Design review of an antibody Fv against a Clostridium celatum YARHG domain-containing protein

Target sequence: MEEDNCNLIKALEFVRASANFYPPISSDFVFPNSNSVLLSSSDVSSLNNWELIIATNEIYARYGYRFSISELQDHFNSKSWYVNITNPSNDIVFSDIEDANLKTIVKEKDSRVKDALMHDLGK

Starting Fv: VH: EVQLVESGGGLVQPGGSLRLSCAASGFLLRLFDIHWVRQAPGKGLEWLGEIDLEDDDTDYADSVKGRFTISADTSKNTAYLQMNSLRAEDTAVYYCARHWITRVGEYLAYWGQGTLVTVSS VL: DIQMTQSPSSLSASVGDRVTITCRASQDIYFFLAWYQQKPGKAPKLLIYSADNLESGVPSRFSGSGSGTDFTLTISSLQPEDFATYYCQQEFLTPWTFGQGTKVEIK

Structure prediction before any mutation:
Amino acid sequence: MEEDNCNLIKALEFVRASANFYPPISSDFVFPNSNSVLLSSSDVSSLNNWELIIATNEIYARYGYRFSISELQDHFNSKSWYVNITNPSNDIVFSDIEDANLKTIVKEKDSRVKDALMHDLGK
Amino acid sequence: EVQLVESGGGLVQPGGSLRLSCAASGFLLRLFDIHWVRQAPGKGLEWLGEIDLEDDDTDYADSVKGRFTISADTSKNTAYLQMNSLRAEDTAVYYCARHWITRVGEYLAYWGQGTLVTVSS
Amino acid sequence: DIQMTQSPSSLSASVGDRVTITCRASQDIYFFLAWYQQKPGKAPKLLIYSADNLESGVPSRFSGSGSGTDFTLTISSLQPEDFATYYCQQEFLTPWTFGQGTKVEIK
Repeated sequence: MEEDNCNLIKALEFVRASANFYPPISSDFVFPNSNSVLLSSSDVSSLNNWELIIATNEIYARYGYRFSISELQDHFNSKSWYVNITNPSNDIVFSDIEDANLKTIVKEKDSRVKDALMHDLGK
Repeated sequence: EVQLVESGGGLVQPGGSLRLSCAASGFLLRLFDIHWVRQAPGKGLEWLGEIDLEDDDTDYADSVKGRFTISADTSKNTAYLQMNSLRAEDTAVYYCARHWITRVGEYLAYWGQGTLVTVSS
Repeated sequence: DIQMTQSPSSLSASVGDRVTITCRASQDIYFFLAWYQQKPGKAPKLLIYSADNLESGVPSRFSGSGSGTDFTLTISSLQPEDFATYYCQQEFLTPWTFGQGTKVEIK
């Protein structure tokens, strides 16, 4: 199982390293309006890696998504708005604004993941 | 329903120009990236480039850089591929595509049915 | 540019066979690889993303594996509707590049 999911293991390491390195996020949301207001590249470029990861996943968390990565689940369990007893499906249907905001946030996060991976190759 | 429809393909002579259109429906073009991909007859897929419509930033494959230009008119919800200095090897079906975003990356999940460009004397 | 090399270029197999298609990158692309299926006259269809994640609605007989430079698409029990050409694609660095394709023919 884990050998067949090697790519998932490396994604987990990025999440865990970010959660450990950066301060915990005490606010209810990184982007309180990510479900209704478009974000720009400049809105996300100032975030640290952990804030980017949380910003991505809080779009899912608004729908009650249950996370298998403990650092994510612990973060959202600490938020009074999060319903953590139900994860109805992997088939969340996002609004156009939410899809566009996922694009903006994930493009920045993936750029940073790629940069981190290239540094690990030891230039 | 997300849909992309390419048009503007046809027969053109070497050295000529042609502009392809990619009409989007079911989503606002200005919120997403549009990619162009082509496929020569009996051959594989070739990524040509993309436009990020937030800032109109473009990126191109070396094979078309300087000859092809990607643009959009968001008021018409339509992207364009301007092709100049066409060569016989540009003969292909041309697709436009929109990415699909996941927590782990982006992938080309929404494709048009394509439009054929034939470059022949 | 990152070159993607698929093998074999074509194959013939019977319904029920296990089919394996490989894809090799000219440099490390980690897990940034997708697999597409294309049937004649149709646009490509995404099957696998991030090397081993199955797209929603894709039959479970399809699976992906690998990381780094060597990747594999497996069809565990070939069905008549799996007659198609299959492409790998790297999305690690622009320009994004595809393999040359593998045509799967059903006997």

Antibody residues are marked HC (heavy chain) or LC (light chain) and numbered sequentially along each chain; unmarked residues belong to the target. All structures and binding effects here are computed, not measured, and may be mistaken.

The site is mostly helical. HC Asp33 and HC Asp52 form salt bridges with Lys103 and Lys107, while CDR-H3 lies across Leu102, Val106 and Asp110 and reaches Tyr60 and Tyr65. The light chain covers Lys114, Leu117, Met118 and Leu121, largely with aromatic side chains.

The first variant is HC E54L, in CDR-H2, where glutamate hydrogen-bonds to the side chain and backbone of Ser41. Predicted affinity is about the same, so the starting Fv remains the working design. Leucine only grazes Leu38, Lys103 and Thr104, but HC Asp55 picks up a hydrogen bond to Ser41, which may offset the loss.

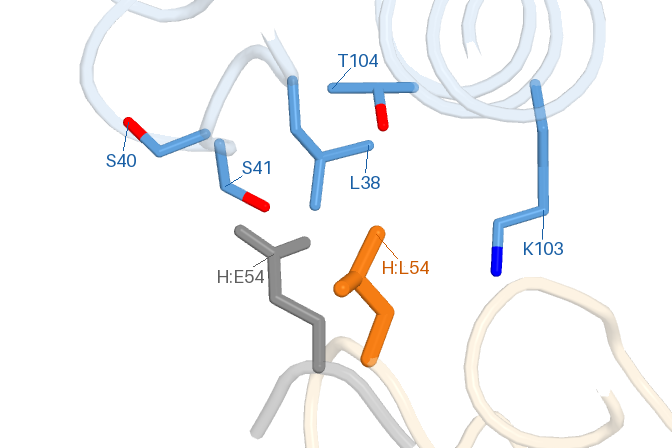
HC E54L near Leu38, Ser41 and Lys103, with the old side chain gray, the new one orange and target residues blue. Here and below, any dashes link polar atoms that lie close in one sampled model; the text goes by what most predictions agree on, which may be fewer bonds.

HC T102Y enlarges a CDR-H3 threonine that lightly touches Tyr60 and Val106. The calculation disfavors it. Tyrosine makes the same marginal contacts, so the ring appears to add bulk without useful packing.

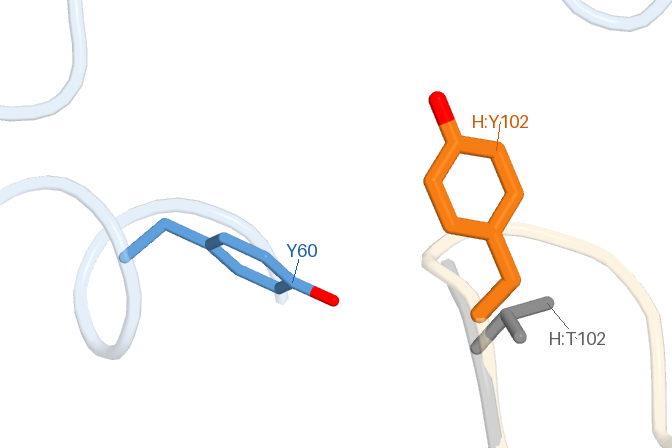
HC T102Y beside Tyr60.

HC G105E/LC F31V changes a CDR-H3 glycine with a backbone hydrogen bond to Asp110 and a CDR-L1 phenylalanine resting against Asn7. The modelled interface deteriorates. Those contacts give way to glancing ones, glutamate with Val106 and Asp110 and valine with Ile9, although HC Glu106 gains packing against Lys107. An acid beside Asp110 is plausibly unfavorable, but either mutation could be responsible.

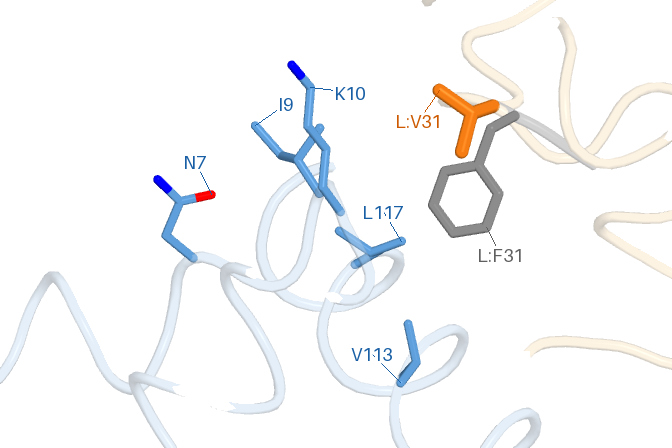
LC F31V near Asn7, Ile9 and Val113.

In CDR-H3, HC R103L replaces an arginine that packs against Thr56, Tyr60 and Tyr65, hydrogen-bonds to Asn57 and has a backbone hydrogen bond with Lys109. Predicted affinity is far lower, and the antibody cannot be placed reliably. Leucine probably lacks the reach and the polar tip that suit arginine to this aromatic and polar patch.

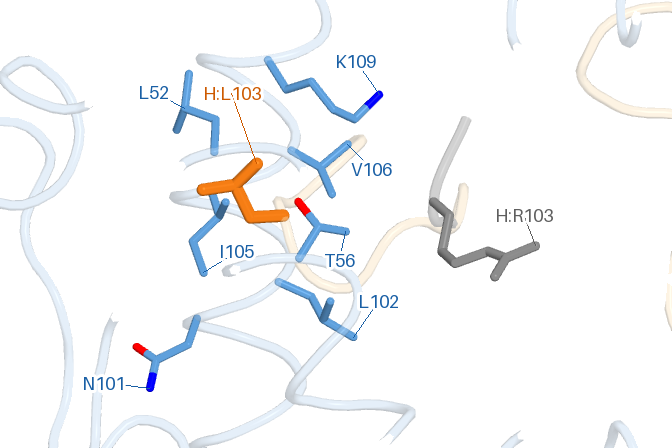
HC R103L laid onto the earlier design's pose, near Thr56, Val106 and Lys109.

HC I101T alters the CDR-H3 isoleucine lying against Leu102, Lys103 and Val106. The mutation is predicted to strengthen binding and enters the working design. Threonine packs against the same residues, so the contacts do not explain the gain. A smaller, more polar branched side chain may simply sit more comfortably there.

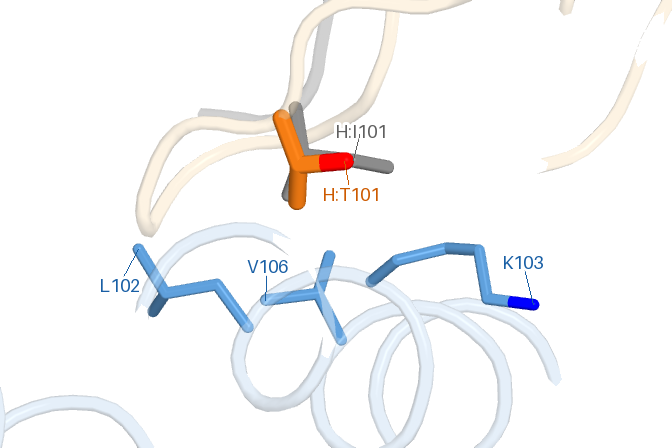
HC I101T against Leu102, Lys103 and Val106.

HC G105F puts a ring on the glycine, which in the new working design only skims Val106 and Asp110. The calculation strongly disfavors this variant and finds no dependable binding pose. The loop likely passes too close to the target helix for a large side chain, or needs glycine's backbone freedom.

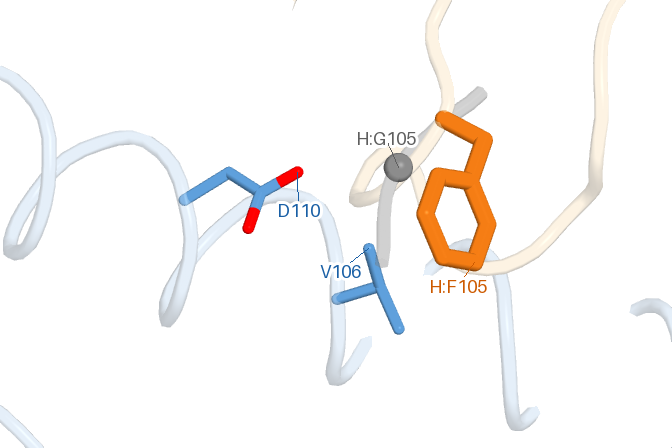
HC G105F laid onto the earlier design's pose, beside Val106 and Asp110.

HC D52E/E54K changes the CDR-H2 aspartate bridging Lys103 and Lys107, along with the glutamate now touching Ser40 and bonding to the Ser41 backbone. Predicted affinity is lower. HC Glu52 keeps only the Lys107 bridge, while HC Lys54 hydrogen-bonds to Thr104 and the Leu39 backbone, and HC Asp55 takes over Ser41. Added positive charge near the target's lysines may be the cost, though the longer acid could also contribute.

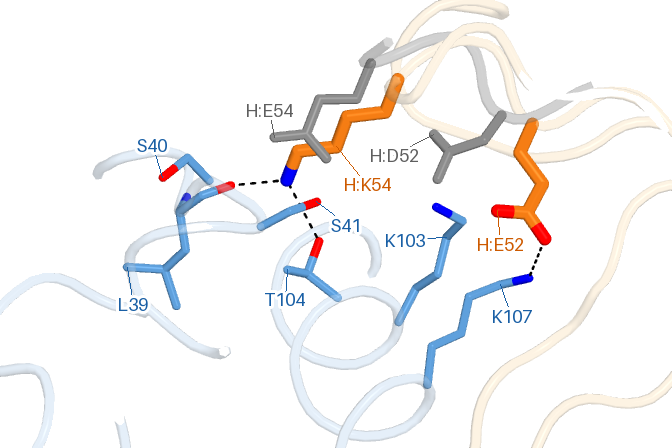
HC D52E/E54K among Leu39, Ser41, Lys103, Thr104 and Lys107.

HC E54L/T58I replaces the same glutamate at Ser40 and Ser41, plus a CDR-H2 threonine with no stable target contact. Predicted binding is essentially unchanged, and neither mutation is kept. Leucine makes only faint contacts, isoleucine makes no lasting ones, and HC Leu31 loses its packing against Ala100. HC Asp55 again bonds to Ser41, suggesting that this loop can compensate.

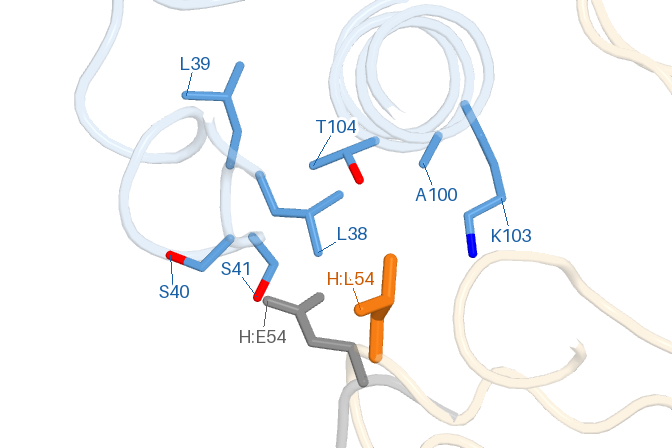
HC E54L near Leu38, Ser40, Ser41 and Ala100.

HC D52S removes the charge that pairs with Lys103 and Lys107. The calculation shows no clear preference, so aspartate stays. Serine hydrogen-bonds to Lys107, and HC Glu54 leaves Ser40 to form a salt bridge with Lys103 and a hydrogen bond to Thr104. The lysines thus retain polar partners, which probably explains the tolerance.

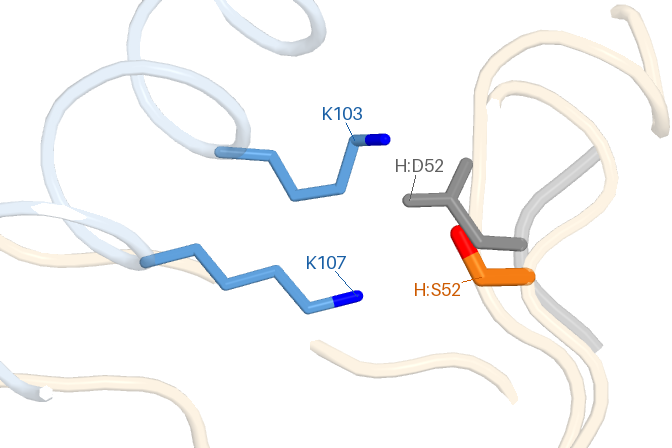
HC D52S facing Lys103 and Lys107.

HC D52I swaps that same lysine-binding aspartate for a branched hydrocarbon. This is predicted to weaken binding. Isoleucine packs against Lys107, and HC Glu106 gains a salt bridge to that lysine, apparently without making up the difference. Unlike serine, isoleucine cannot accept a hydrogen bond, so small size and polarity may matter more here than charge itself.

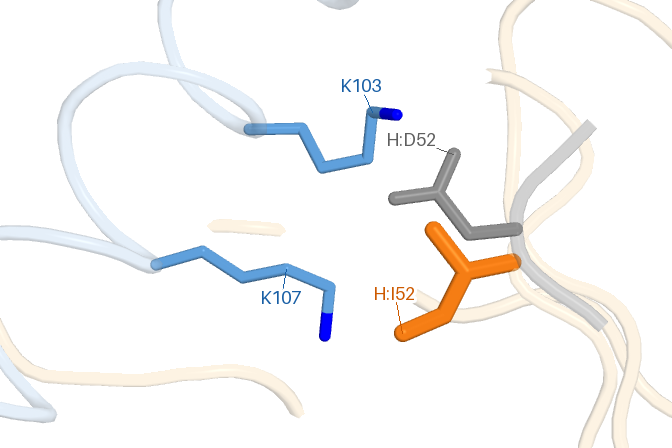
HC D52I facing Lys103 and Lys107.

In CDR-L1, LC F32Q replaces a ring that lies against Lys114. The modelled interface deteriorates. Glutamine scarcely reaches the lysine, and LC Tyr30 loses a hydrogen bond to the Leu117 backbone. A flat aromatic face likely supports the lysine's hydrocarbon stem better than a flexible amide does.

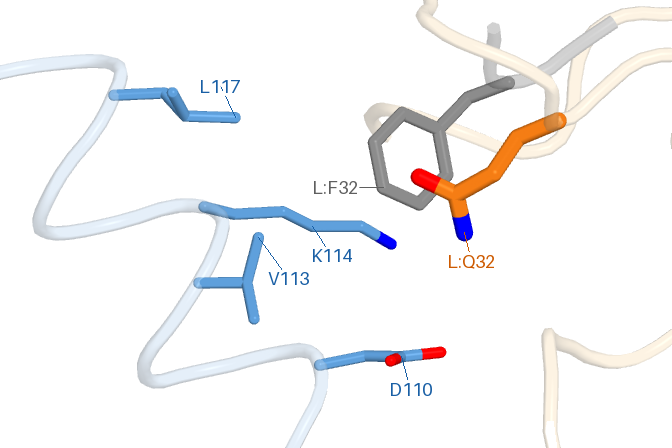
LC F32Q near Val113, Lys114 and Leu117.

HC R103Y substitutes the arginine that currently packs against Tyr60 and Tyr65, hydrogen-bonds to Asn57 and Tyr65, and has backbone hydrogen bonds with Tyr60 and Lys109. Predicted affinity is much lower, and the pose is too uncertain to assign contacts. A ring and a hydroxyl seem unable to stand in for a flexible chain ending in a charged guanidinium group.

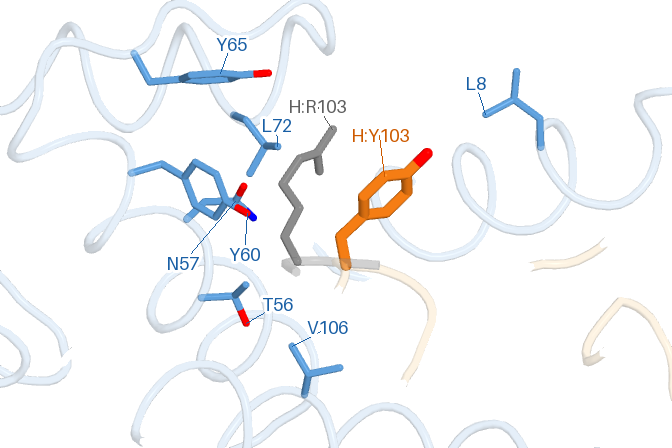
HC R103Y among Thr56, Asn57, Tyr60 and Tyr65.

HC T101L/R103L places leucines at the threonine touching Leu102, Lys103 and Val106 and at the arginine reaching Asn57 and the tyrosines. The pair is heavily disfavored by the calculation, with no trustworthy pose. HC R103L did as poorly alone, so little can be inferred about HC Leu101.

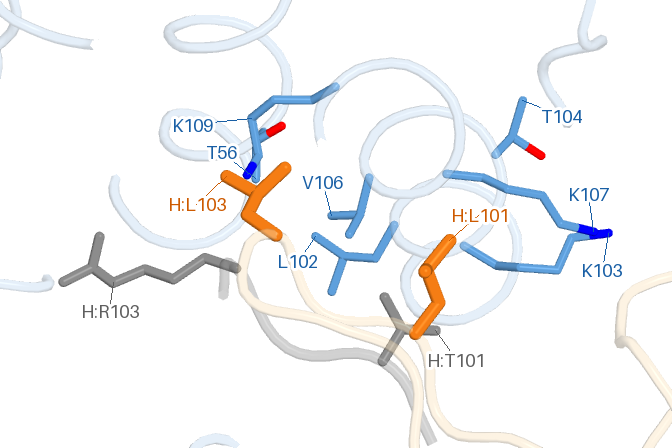
HC T101L/R103L laid onto the earlier design's pose, near Thr56, Leu102, Lys103 and Val106.

HC V104M/E106L changes a CDR-H3 valine that grazes Asp110 and a glutamate loosely touching Lys103 and Lys107. The modelled interface improves, and both mutations join the working design. Leucine packs against Lys107, while methionine only brushes Ala11, Lys109 and Asp110. HC Arg103 regains Thr56 but loses its backbone bond with Tyr60, and HC Glu54 leaves Ser40. Covering the stem of a lysine already paired with aspartates may be worth more than another acid, though neither mutation is tested alone.

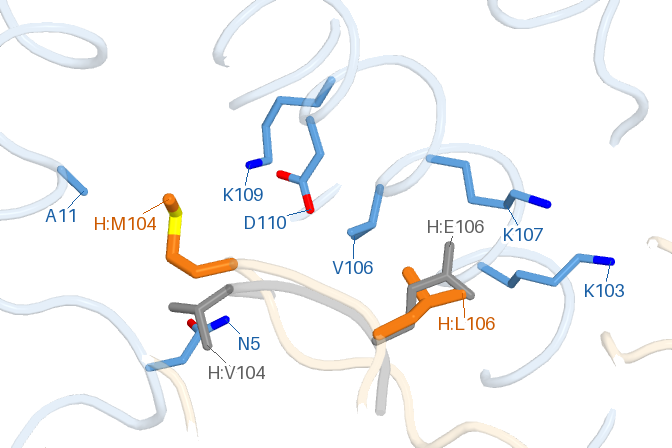
HC V104M/E106L near Ala11, Lys107, Lys109 and Asp110.

LC F31Y adds a hydroxyl to a CDR-L1 ring that by now has no persistent target contact. Predicted affinity holds about level, and the mutation is not carried forward. Tyrosine packs against Asn7, LC Asp52 bonds to Asn5, and HC Leu106 gains contact with Val106, but these additions seem to contribute little overall.

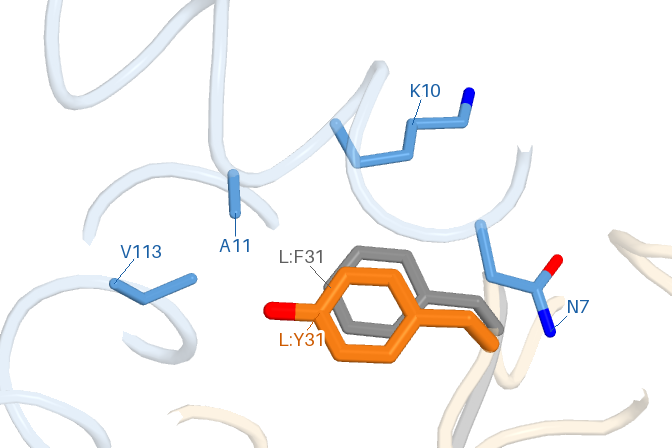
LC F31Y near Asn7, Lys10 and Ala11.

LC F32G strips away the ring resting against Lys114. The change is predicted to weaken binding. Glycine holds no contact with the target, although HC Glu54 gains a bond to the Ser41 backbone. As with glutamine, lost packing against the lysine is the likely cause.

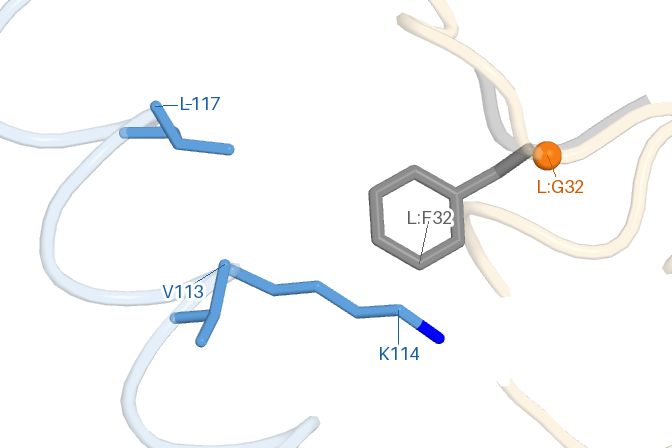
LC F32G near Val113, Lys114 and Leu117.

HC D33N/G105D neutralizes the CDR-H1 aspartate bridging Lys103 and Lys107 and puts an acid at the glycine whose backbone bonds with Asp110. The modelled interface deteriorates sharply. The pose shifts, asparagine offers only a hydrogen bond to Lys103, and the new aspartate sits close to Asp110. HC Leu106 loses its packing against Lys107, and LC Glu91 its salt bridge to Lys114. Lost attraction and new repulsion may both contribute, but their effects cannot be separated.

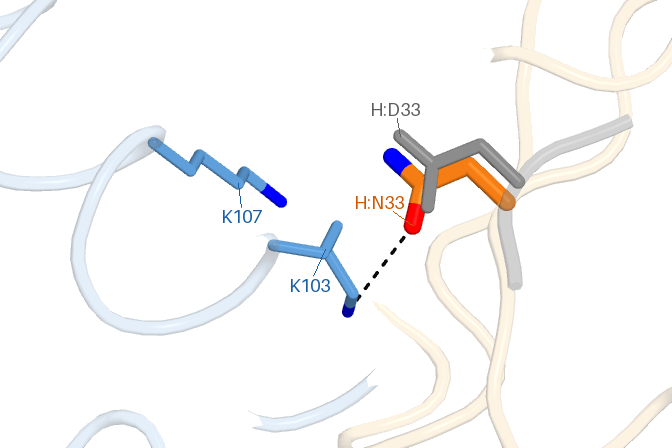
HC D33N facing Lys103 and Lys107.

The best design overall carries HC I101T/V104M/E106L with an unchanged light chain. Its predicted affinity is far higher than that of the starting Fv, and its interface is modelled with confidence.

Final Fv: VH: EVQLVESGGGLVQPGGSLRLSCAASGFLLRLFDIHWVRQAPGKGLEWLGEIDLEDDDTDYADSVKGRFTISADTSKNTAYLQMNSLRAEDTAVYYCARHWTTRMGLYLAYWGQGTLVTVSS VL: DIQMTQSPSSLSASVGDRVTITCRASQDIYFFLAWYQQKPGKAPKLLIYSADNLESGVPSRFSGSGSGTDFTLTISSLQPEDFATYYCQQEFLTPWTFGQGTKVEIK

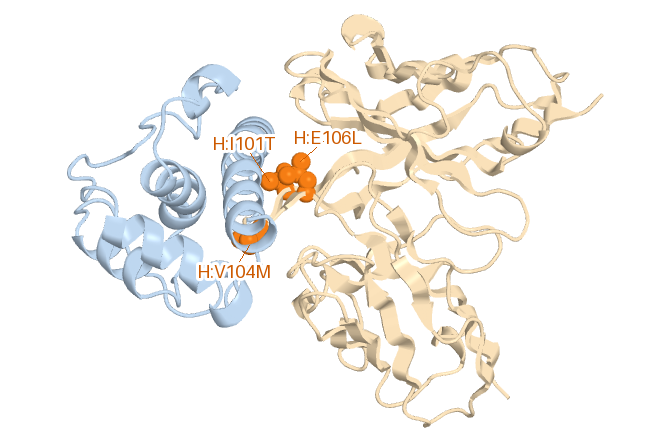
The whole final complex, with the target pale blue, the antibody pale orange and the mutated side chains as orange spheres.

Against this target, the predictions favor a CDR-H3 anchored by HC Arg103, reaching Thr56, Asn57, Tyr60 and Tyr65, with HC Gly105 lying close to Asp110. They prefer threonine to isoleucine at HC 101, and favor HC Met104 and HC Leu106 as a pair. Lys103 and Lys107 are well served by HC Asp33 and a small polar residue, aspartate or serine, at HC 52. Around Lys114, they favor the ring of LC Phe32; the neighboring contacts of LC Tyr30, LC Glu91 and LC Phe92 are untested by mutation. Leucine at HC 54 and tyrosine at LC 31 are tolerated without gain.

The predictions argue against leucine or tyrosine at HC 103, isoleucine at HC 52, tyrosine at HC 102, a bulky residue at HC 105 and loss of the ring at LC 32. Acids beside Asp110, lysine at HC 54 and neutralizing HC Asp33 also look unfavorable, though that evidence comes only from combined mutations.